The target is the medium/long-chain acyl-CoA thioesterase YigI.

Target sequence: METRIRQSFAKQSMMQTFGADLTRVTEGEVQITAPVLPGSRQQHGVAHAALTFALGDTAAGYAALTRMPNDHEVMTAEIKINLLAPGAGDYLRATGRVIKPGRRLIVVTAEVHAVTDEEEKLIAILQGTMVPVAL

Starting nanobody binder, numbered sequentially along the chain: EVQLVESGGGLVQPGGSLRLSCAASDYSVSRSFNGWYRQAPGKGREFVAAISGQDYLHYADSVKGRFTISRDNSKNTVYLQMNSLRAEDTAVYYCAAIASYENSRMYWGQGTQVTVSS

In silico complex, binder last:
């Protein structure tokens, strides 16, 4: 399970562009981190919302994939993000979780935090639906 | 516990070179984010270079072509080769890592001083 997810993550060139890494893979929960690099910042120097969304969506999708058969991939059917605060920090941490592991639809959430040394701040929440797709 | 120890800083003339080392303990540098940041007096800490857990390299525009980050997994060490040094590179250089086996905390070294002056 973890090997499959790490191999899939390695093929995502967008995660390479963001400098993102998988930091935890467990059943129904996946964590991804990315530094706030110059190329992923918005015009005022904090993380672009695109970085925040990419991390949250990917973490939630892989969380759902941990609950799917090995002969299926995951697709996002819908996912909503609420941006709660600026992405000010040295890095972002996204944690995706399965809420409902249905056979046809998997309901997921994610939280994204911006982290500086001693402090972390919740900057976004996501909720969505993931769909298993047969290979 | 995770520890990162920088070494290799010093005083160097403009145009010179230095190689910084970051030795890790209780933490494997392989398959994890490792980066270098710097902080000049009176300024904020800024990103310099990083190597991702997938070995992709990232550089600040100000150091591209002059600095090279690398990782030696057998020595559990990350390096920053700094060439063509300029006065504006003067700063304390910190190595950093995001540990993948914990709650993804970023760990920092104590820093090593680099001074570029004639």

All structures and binding effects described here are computed predictions; none has been measured.

## Variant 1: p.Arg105Pro

With p.Arg105Pro, the predicted association with the target seems to hold. In the binder's CDR3, arginine only brushes target Tyr91, and proline brushes Tyr91 and Arg93. Elsewhere, gains such as a salt bridge to target Arg24 may offset losses such as one to target Asp90. The starting design remains the running best.

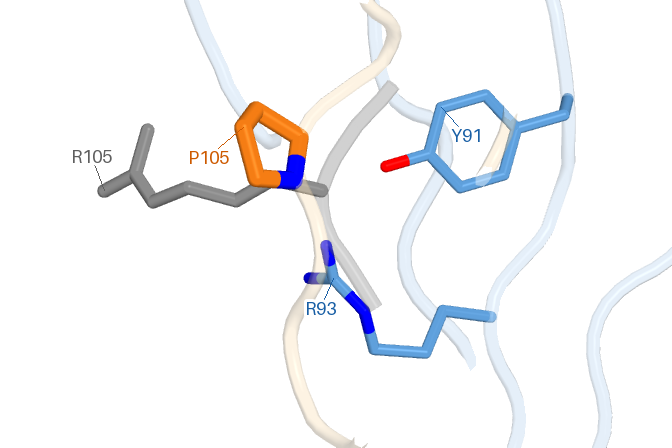
The p.Arg105Pro site with target Tyr91 and Arg93, showing the old side chain in gray, the new in orange and target residues in blue. The close-ups each come from a single predicted structure, whose polar contacts are dashed; the discussion ignores those that don't recur across predictions.

## Variant 2: p.Ser104Ala

From what the model says, p.Ser104Ala likely enhances binding. This CDR3 serine packs against target Thr23 and Arg93 and hydrogen-bonds to Gln31 and, through its backbone, Tyr91. Alanine keeps the Thr23 and Tyr91 contacts and adds backbone hydrogen bonds to Gln31 and Arg93, while binder Asn103 also engages both. Losing the hydroxyl may let the loop settle against the target's strands. The mutation is carried forward.

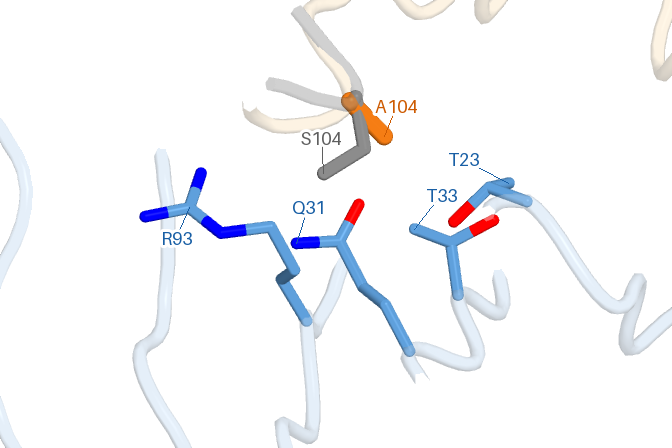
The p.Ser104Ala site with target Thr23, Gln31, Thr33 and Arg93.

## Variant 3: p.Ser52Tyr

The predicted effect of p.Ser52Tyr is that binding gets much weaker. In CDR2, serine barely reaches target Gly19 and Asp21. Tyrosine packs against Gly19 and Leu37, but binder Phe33 and Gly53 lose their backbone hydrogen bonds to Asp21. The ring probably pushes its neighbors out of place, and serine stays.

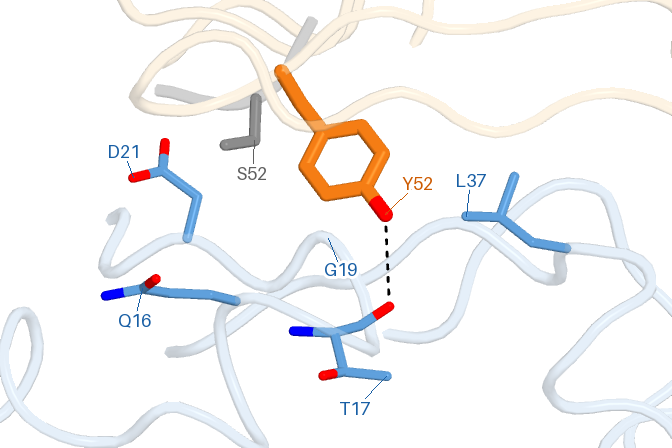
The p.Ser52Tyr site with target Gln16, Thr17, Gly19, Asp21 and Leu37.

## Variant 4: p.Tyr56Val

The p.Tyr56Val variant is predicted to bind better than the running best. Both side chains at this CDR2 position pack against Gln16 in a target helix, so the contacts do not explain the gain. Compact valine may simply fit there more easily. It joins Ala104 in the running best.

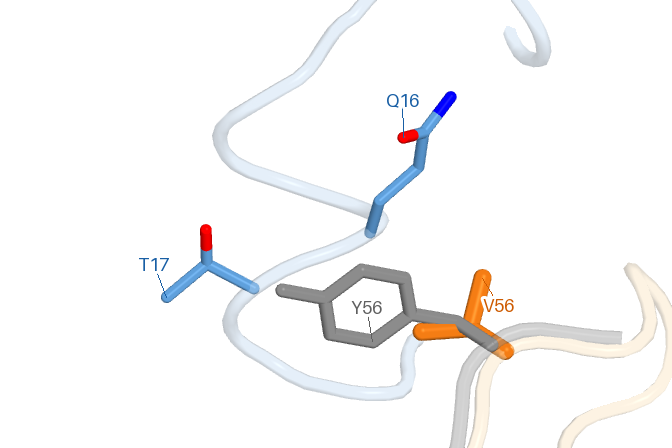
The p.Tyr56Val site with target Gln16 and Thr17.

## Variant 5: p.His58Asn

With p.His58Asn, the modelled association seems to deteriorate sharply. This CDR2 histidine hydrogen-bonds to the backbone of target Gln16 and packs against Gly19 and Leu37. Asparagine keeps only the Leu37 contact, suggesting that its shorter amide cannot match the ring's reach and flat surface. Histidine is retained.

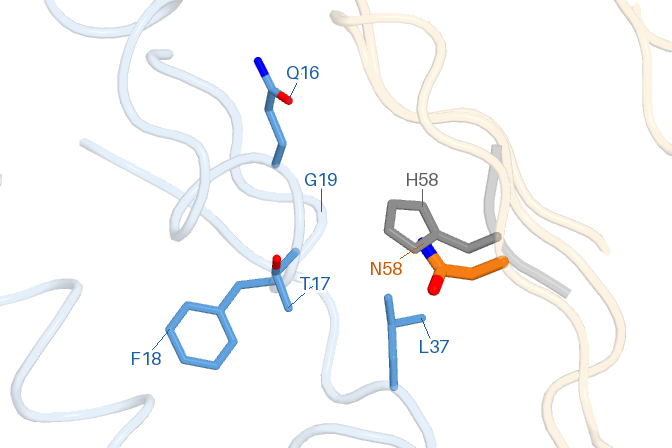
The p.His58Asn site with target Gln16, Thr17, Phe18, Gly19 and Leu37.

## Variant 6: p.Ile98Leu

According to the model, p.Ile98Leu likely diminishes binding. Either isomer in CDR3 packs against target Thr33 and Tyr91. With leucine, however, binder Ser52 and His58 lose touch with target Gly19, and binder Asn103 stops packing against Arg93. The different branching may shift how the whole nanobody sits. Isoleucine stays.

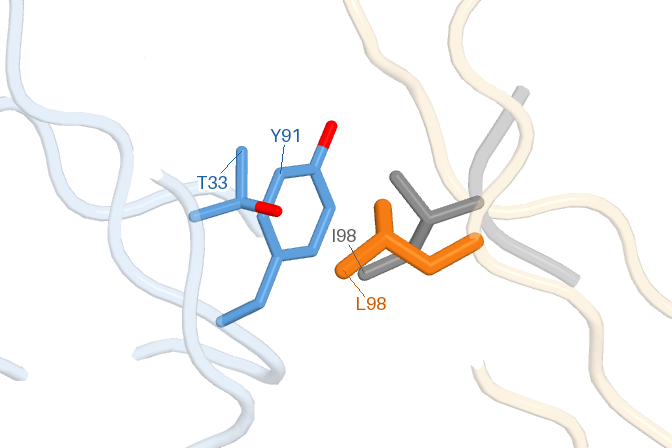
The p.Ile98Leu site with target Thr33 and Tyr91.

## Variant 7: p.Asn103Arg

The expected effect of p.Asn103Arg is that binding gets neither stronger nor weaker. In CDR3, asparagine hydrogen-bonds to target Gln31 and packs against Arg93. Arginine keeps the packing and trades the hydrogen bond for a salt bridge to target Glu120, but brings positive charge close to Arg93. These effects plausibly cancel, and the mutation is not adopted.

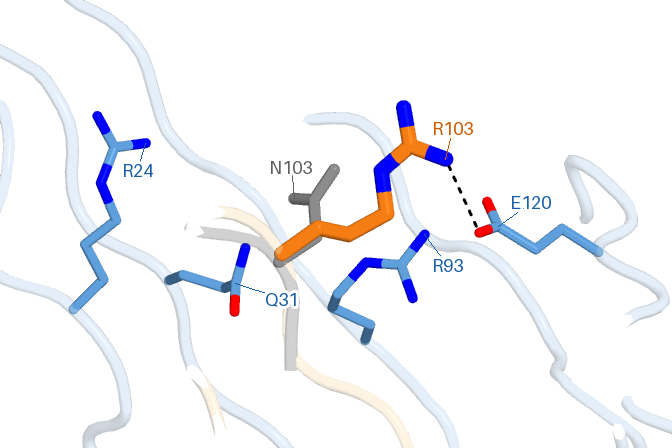
The p.Asn103Arg site with target Arg24, Gln31, Arg93 and Glu120.

## Variant 8: p.Ser100Ala

The p.Ser100Ala variant is predicted to bind about as well as the running best. Serine in CDR3 grazes target Thr23, whereas alanine packs against it. Neither the hydroxyl nor this small extra contact appears to matter much, and serine remains.

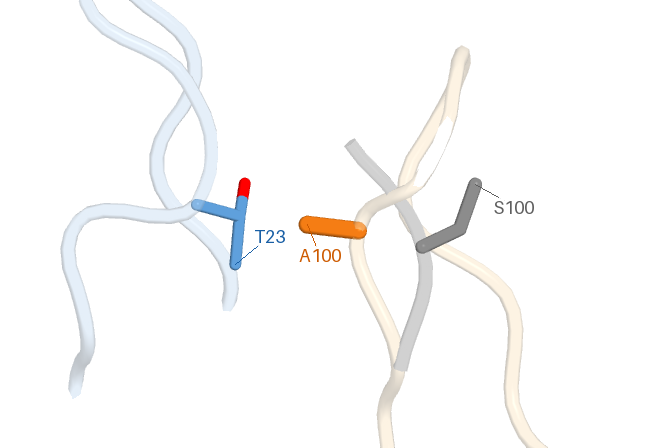
The p.Ser100Ala site with target Thr23.

## Variant 9: p.Glu102Asp

With p.Glu102Asp, the computed association seems to improve. This CDR3 glutamate makes a backbone hydrogen bond to target Arg24, while aspartate has no lasting target contact. Nearby, binder Ser100 now packs against Thr23 and binder Asn103 gains a backbone hydrogen bond to Arg93, although binder Ala104 loses those to Gln31 and Arg93. Any benefit is probably indirect, through loop shape. Asp102 enters the running best.

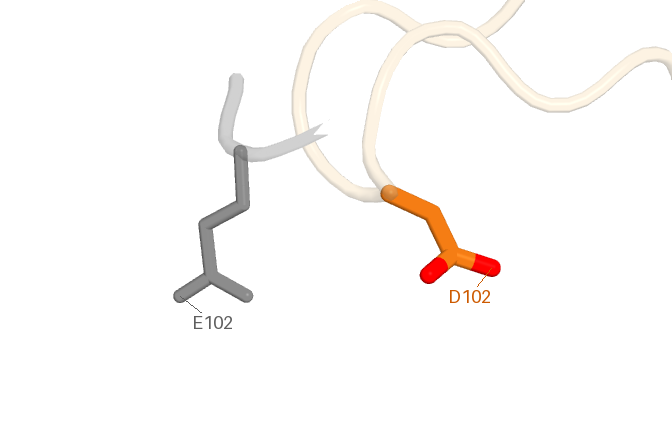
The p.Glu102Asp site, with the old binder laid onto the new pose and no target residue close enough to draw.

## Variant 10: p.Val56Leu

The model suggests that p.Val56Leu greatly diminishes binding. Leucine still packs against target Gln16, and binder Phe33 regains its backbone hydrogen bond to Asp21. But binder Gln54 leaves target Phe9, and binder His58 loses its hold on Gln16 and Gly19. Since tyrosine also fares worse than valine, this position seems to prefer a short side chain. Valine is kept.

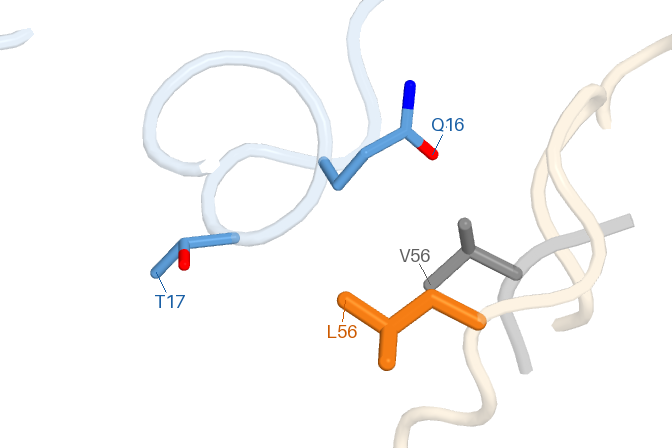
The p.Val56Leu site with target Gln16 and Thr17.

## Variant 11: p.Phe33Trp

The likely effect of p.Phe33Trp, as modelled, is that binding gets weaker. Both rings pack from CDR1 against target Pro35. With tryptophan, new contacts form to target Ala10, Thr17 and Asp117, but binder Ser52 and His58 come away from Gly19. The fused ring may be wide enough to displace CDR2, and phenylalanine stays.

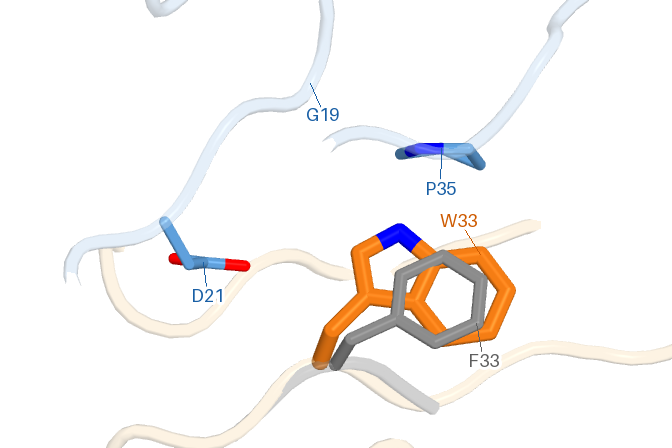
The p.Phe33Trp site with target Gly19, Asp21 and Pro35.

## Variant 12: p.Gly53Asp

The p.Gly53Asp variant is predicted to bind far worse than the running best. This CDR2 glycine hydrogen-bonds through its backbone to target Asp21. Aspartate loses that bond and sets one negative charge beside another, while neighboring binder residues lose their packing on target Gly19 and Phe9. Both repulsion and crowding could contribute. Glycine is retained.

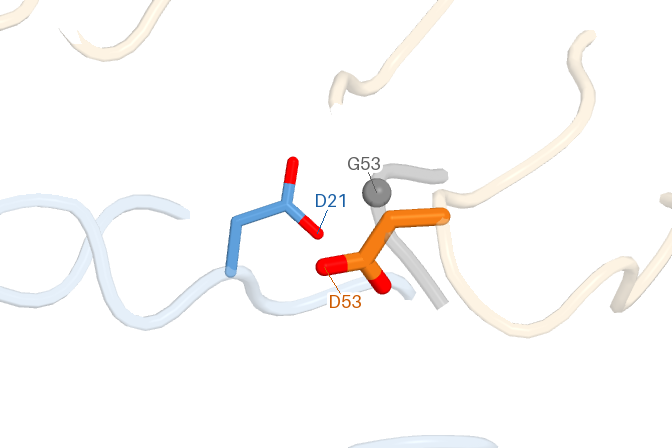
The p.Gly53Asp site with target Asp21.

## Variant 13: p.Phe33Tyr

With p.Phe33Tyr, the predicted association seems to hold. Tyrosine packs against target Pro35 just as phenylalanine does. Unlike tryptophan, it keeps the single-ring shape, and its hydroxyl appears to be tolerated without contributing. The running best is unchanged.

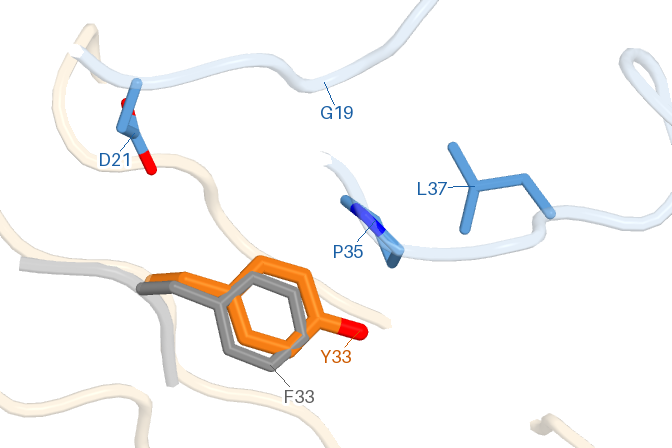
The p.Phe33Tyr site with target Gly19, Asp21, Pro35 and Leu37.

## Variant 14: p.Ala104Trp

From what the model says, p.Ala104Trp likely weakens binding severely. Tryptophan keeps the packing on target Thr23 and hydrogen-bonds to its backbone, but gives up alanine's packing on Arg93 and backbone bond to Tyr91. Even binder His58, over in CDR2, loses contacts. The site seems too tight for a large ring, so alanine stays.

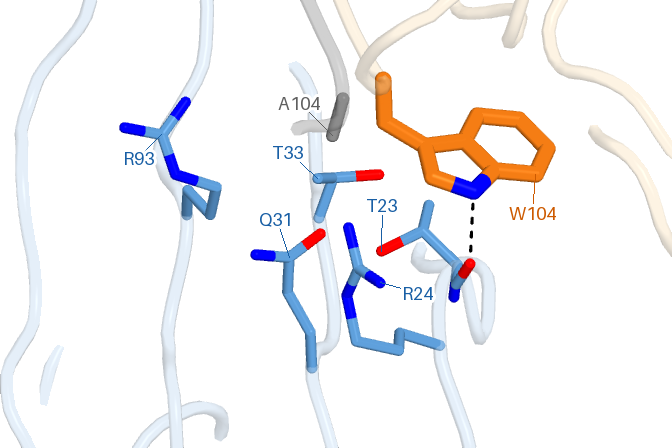
The p.Ala104Trp site with target Thr23, Arg24, Gln31, Thr33 and Arg93.

## Variant 15: p.Arg105Ile

The computed effect of p.Arg105Ile is that binding gets much weaker. Arginine lightly touches target Tyr91 and Glu118, isoleucine only Tyr91, and binder Asn103 loses its hydrogen bond to Gln31. These changes hardly explain so large a drop. Proline is tolerated here in the starting design, so lost charge alone is an unlikely cause; isoleucine may instead distort the loop. Arginine remains.

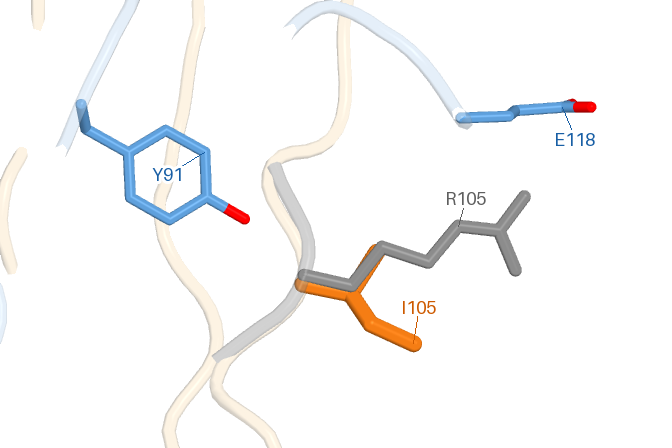
The p.Arg105Ile site with target Tyr91 and Glu118.

## Variant 16: p.Arg31Lys

The p.Arg31Lys variant is expected to bind about as well as the running best. Neither side chain at this CDR1 position makes a persistent target contact, and the positive charge is preserved, so there is probably little to gain or lose. The mutation is not carried forward.

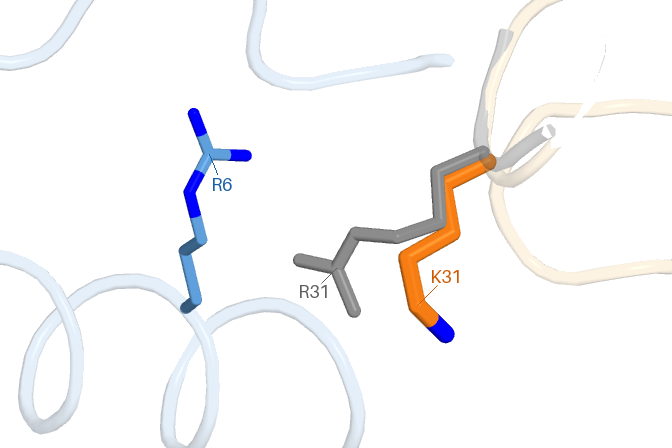
The p.Arg31Lys site with target Arg6.

## Variant 17: p.Gly53Ser

With p.Gly53Ser, the modelled association seems to deteriorate greatly. Serine replaces glycine's backbone hydrogen bond to target Asp21 with a side-chain one, yet binder Ser52 and Gln54 again lose their packing on Gly19 and Phe9. Because a neutral residue does this too, aspartate's charge is probably not the whole problem. The loop seems to need glycine's small size or backbone freedom, and glycine stays.

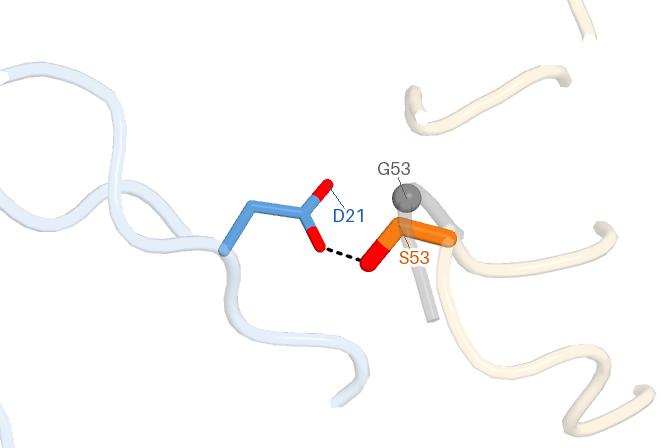
The p.Gly53Ser site with target Asp21.

## What the predictions favor

The best design overall carries p.Tyr56Val/p.Glu102Asp/p.Ser104Ala. It is predicted to bind far better than the starting nanobody, with a confidently modelled interface.

Final sequence: EVQLVESGGGLVQPGGSLRLSCAASDYSVSRSFNGWYRQAPGKGREFVAAISGQDVLHYADSVKGRFTISRDNSKNTVYLQMNSLRAEDTAVYYCAAIASYDNARMYWGQGTQVTVSS

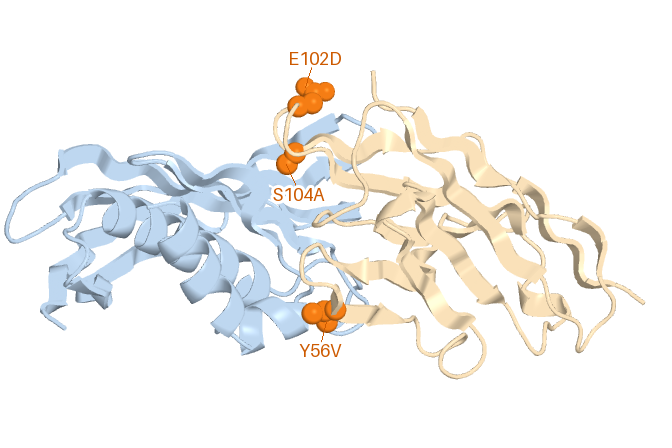
The whole final complex, with the target pale blue, the binder pale orange and side chains that differ from the start as orange spheres.

In CDR2, the predictions favor a close fit: small Ser52 against target Gly19, Gly53 bonding to Asp21, compact Val56 on Gln16, and His58 spanning Gln16, Gly19 and Leu37. In CDR1, position 33 suits a single aromatic ring on target Pro35.

In CDR3, they favor isoleucine at 98 against target Tyr91, aspartate over glutamate at 102, and alanine at 104 between target Thr23 and Arg93, with its backbone bonding to Tyr91. Binder positions 31, 100 and 103 tolerate the substitutions tried. Binder Met106 and the framework residues Arg45, Phe47 and Trp108 are never varied, but they supply packing on target Leu37, Pro38, Asp90 and Tyr91, and salt bridges to Asp90 and Asp117.

The predictions argue against added bulk at binder positions 52, 56 and 104, and against replacing Gly53. They also disfavor tryptophan at 33, asparagine at 58, leucine at 98 and isoleucine at 105. On this surface, a new contact appears to be worth little if it unseats the surrounding ones.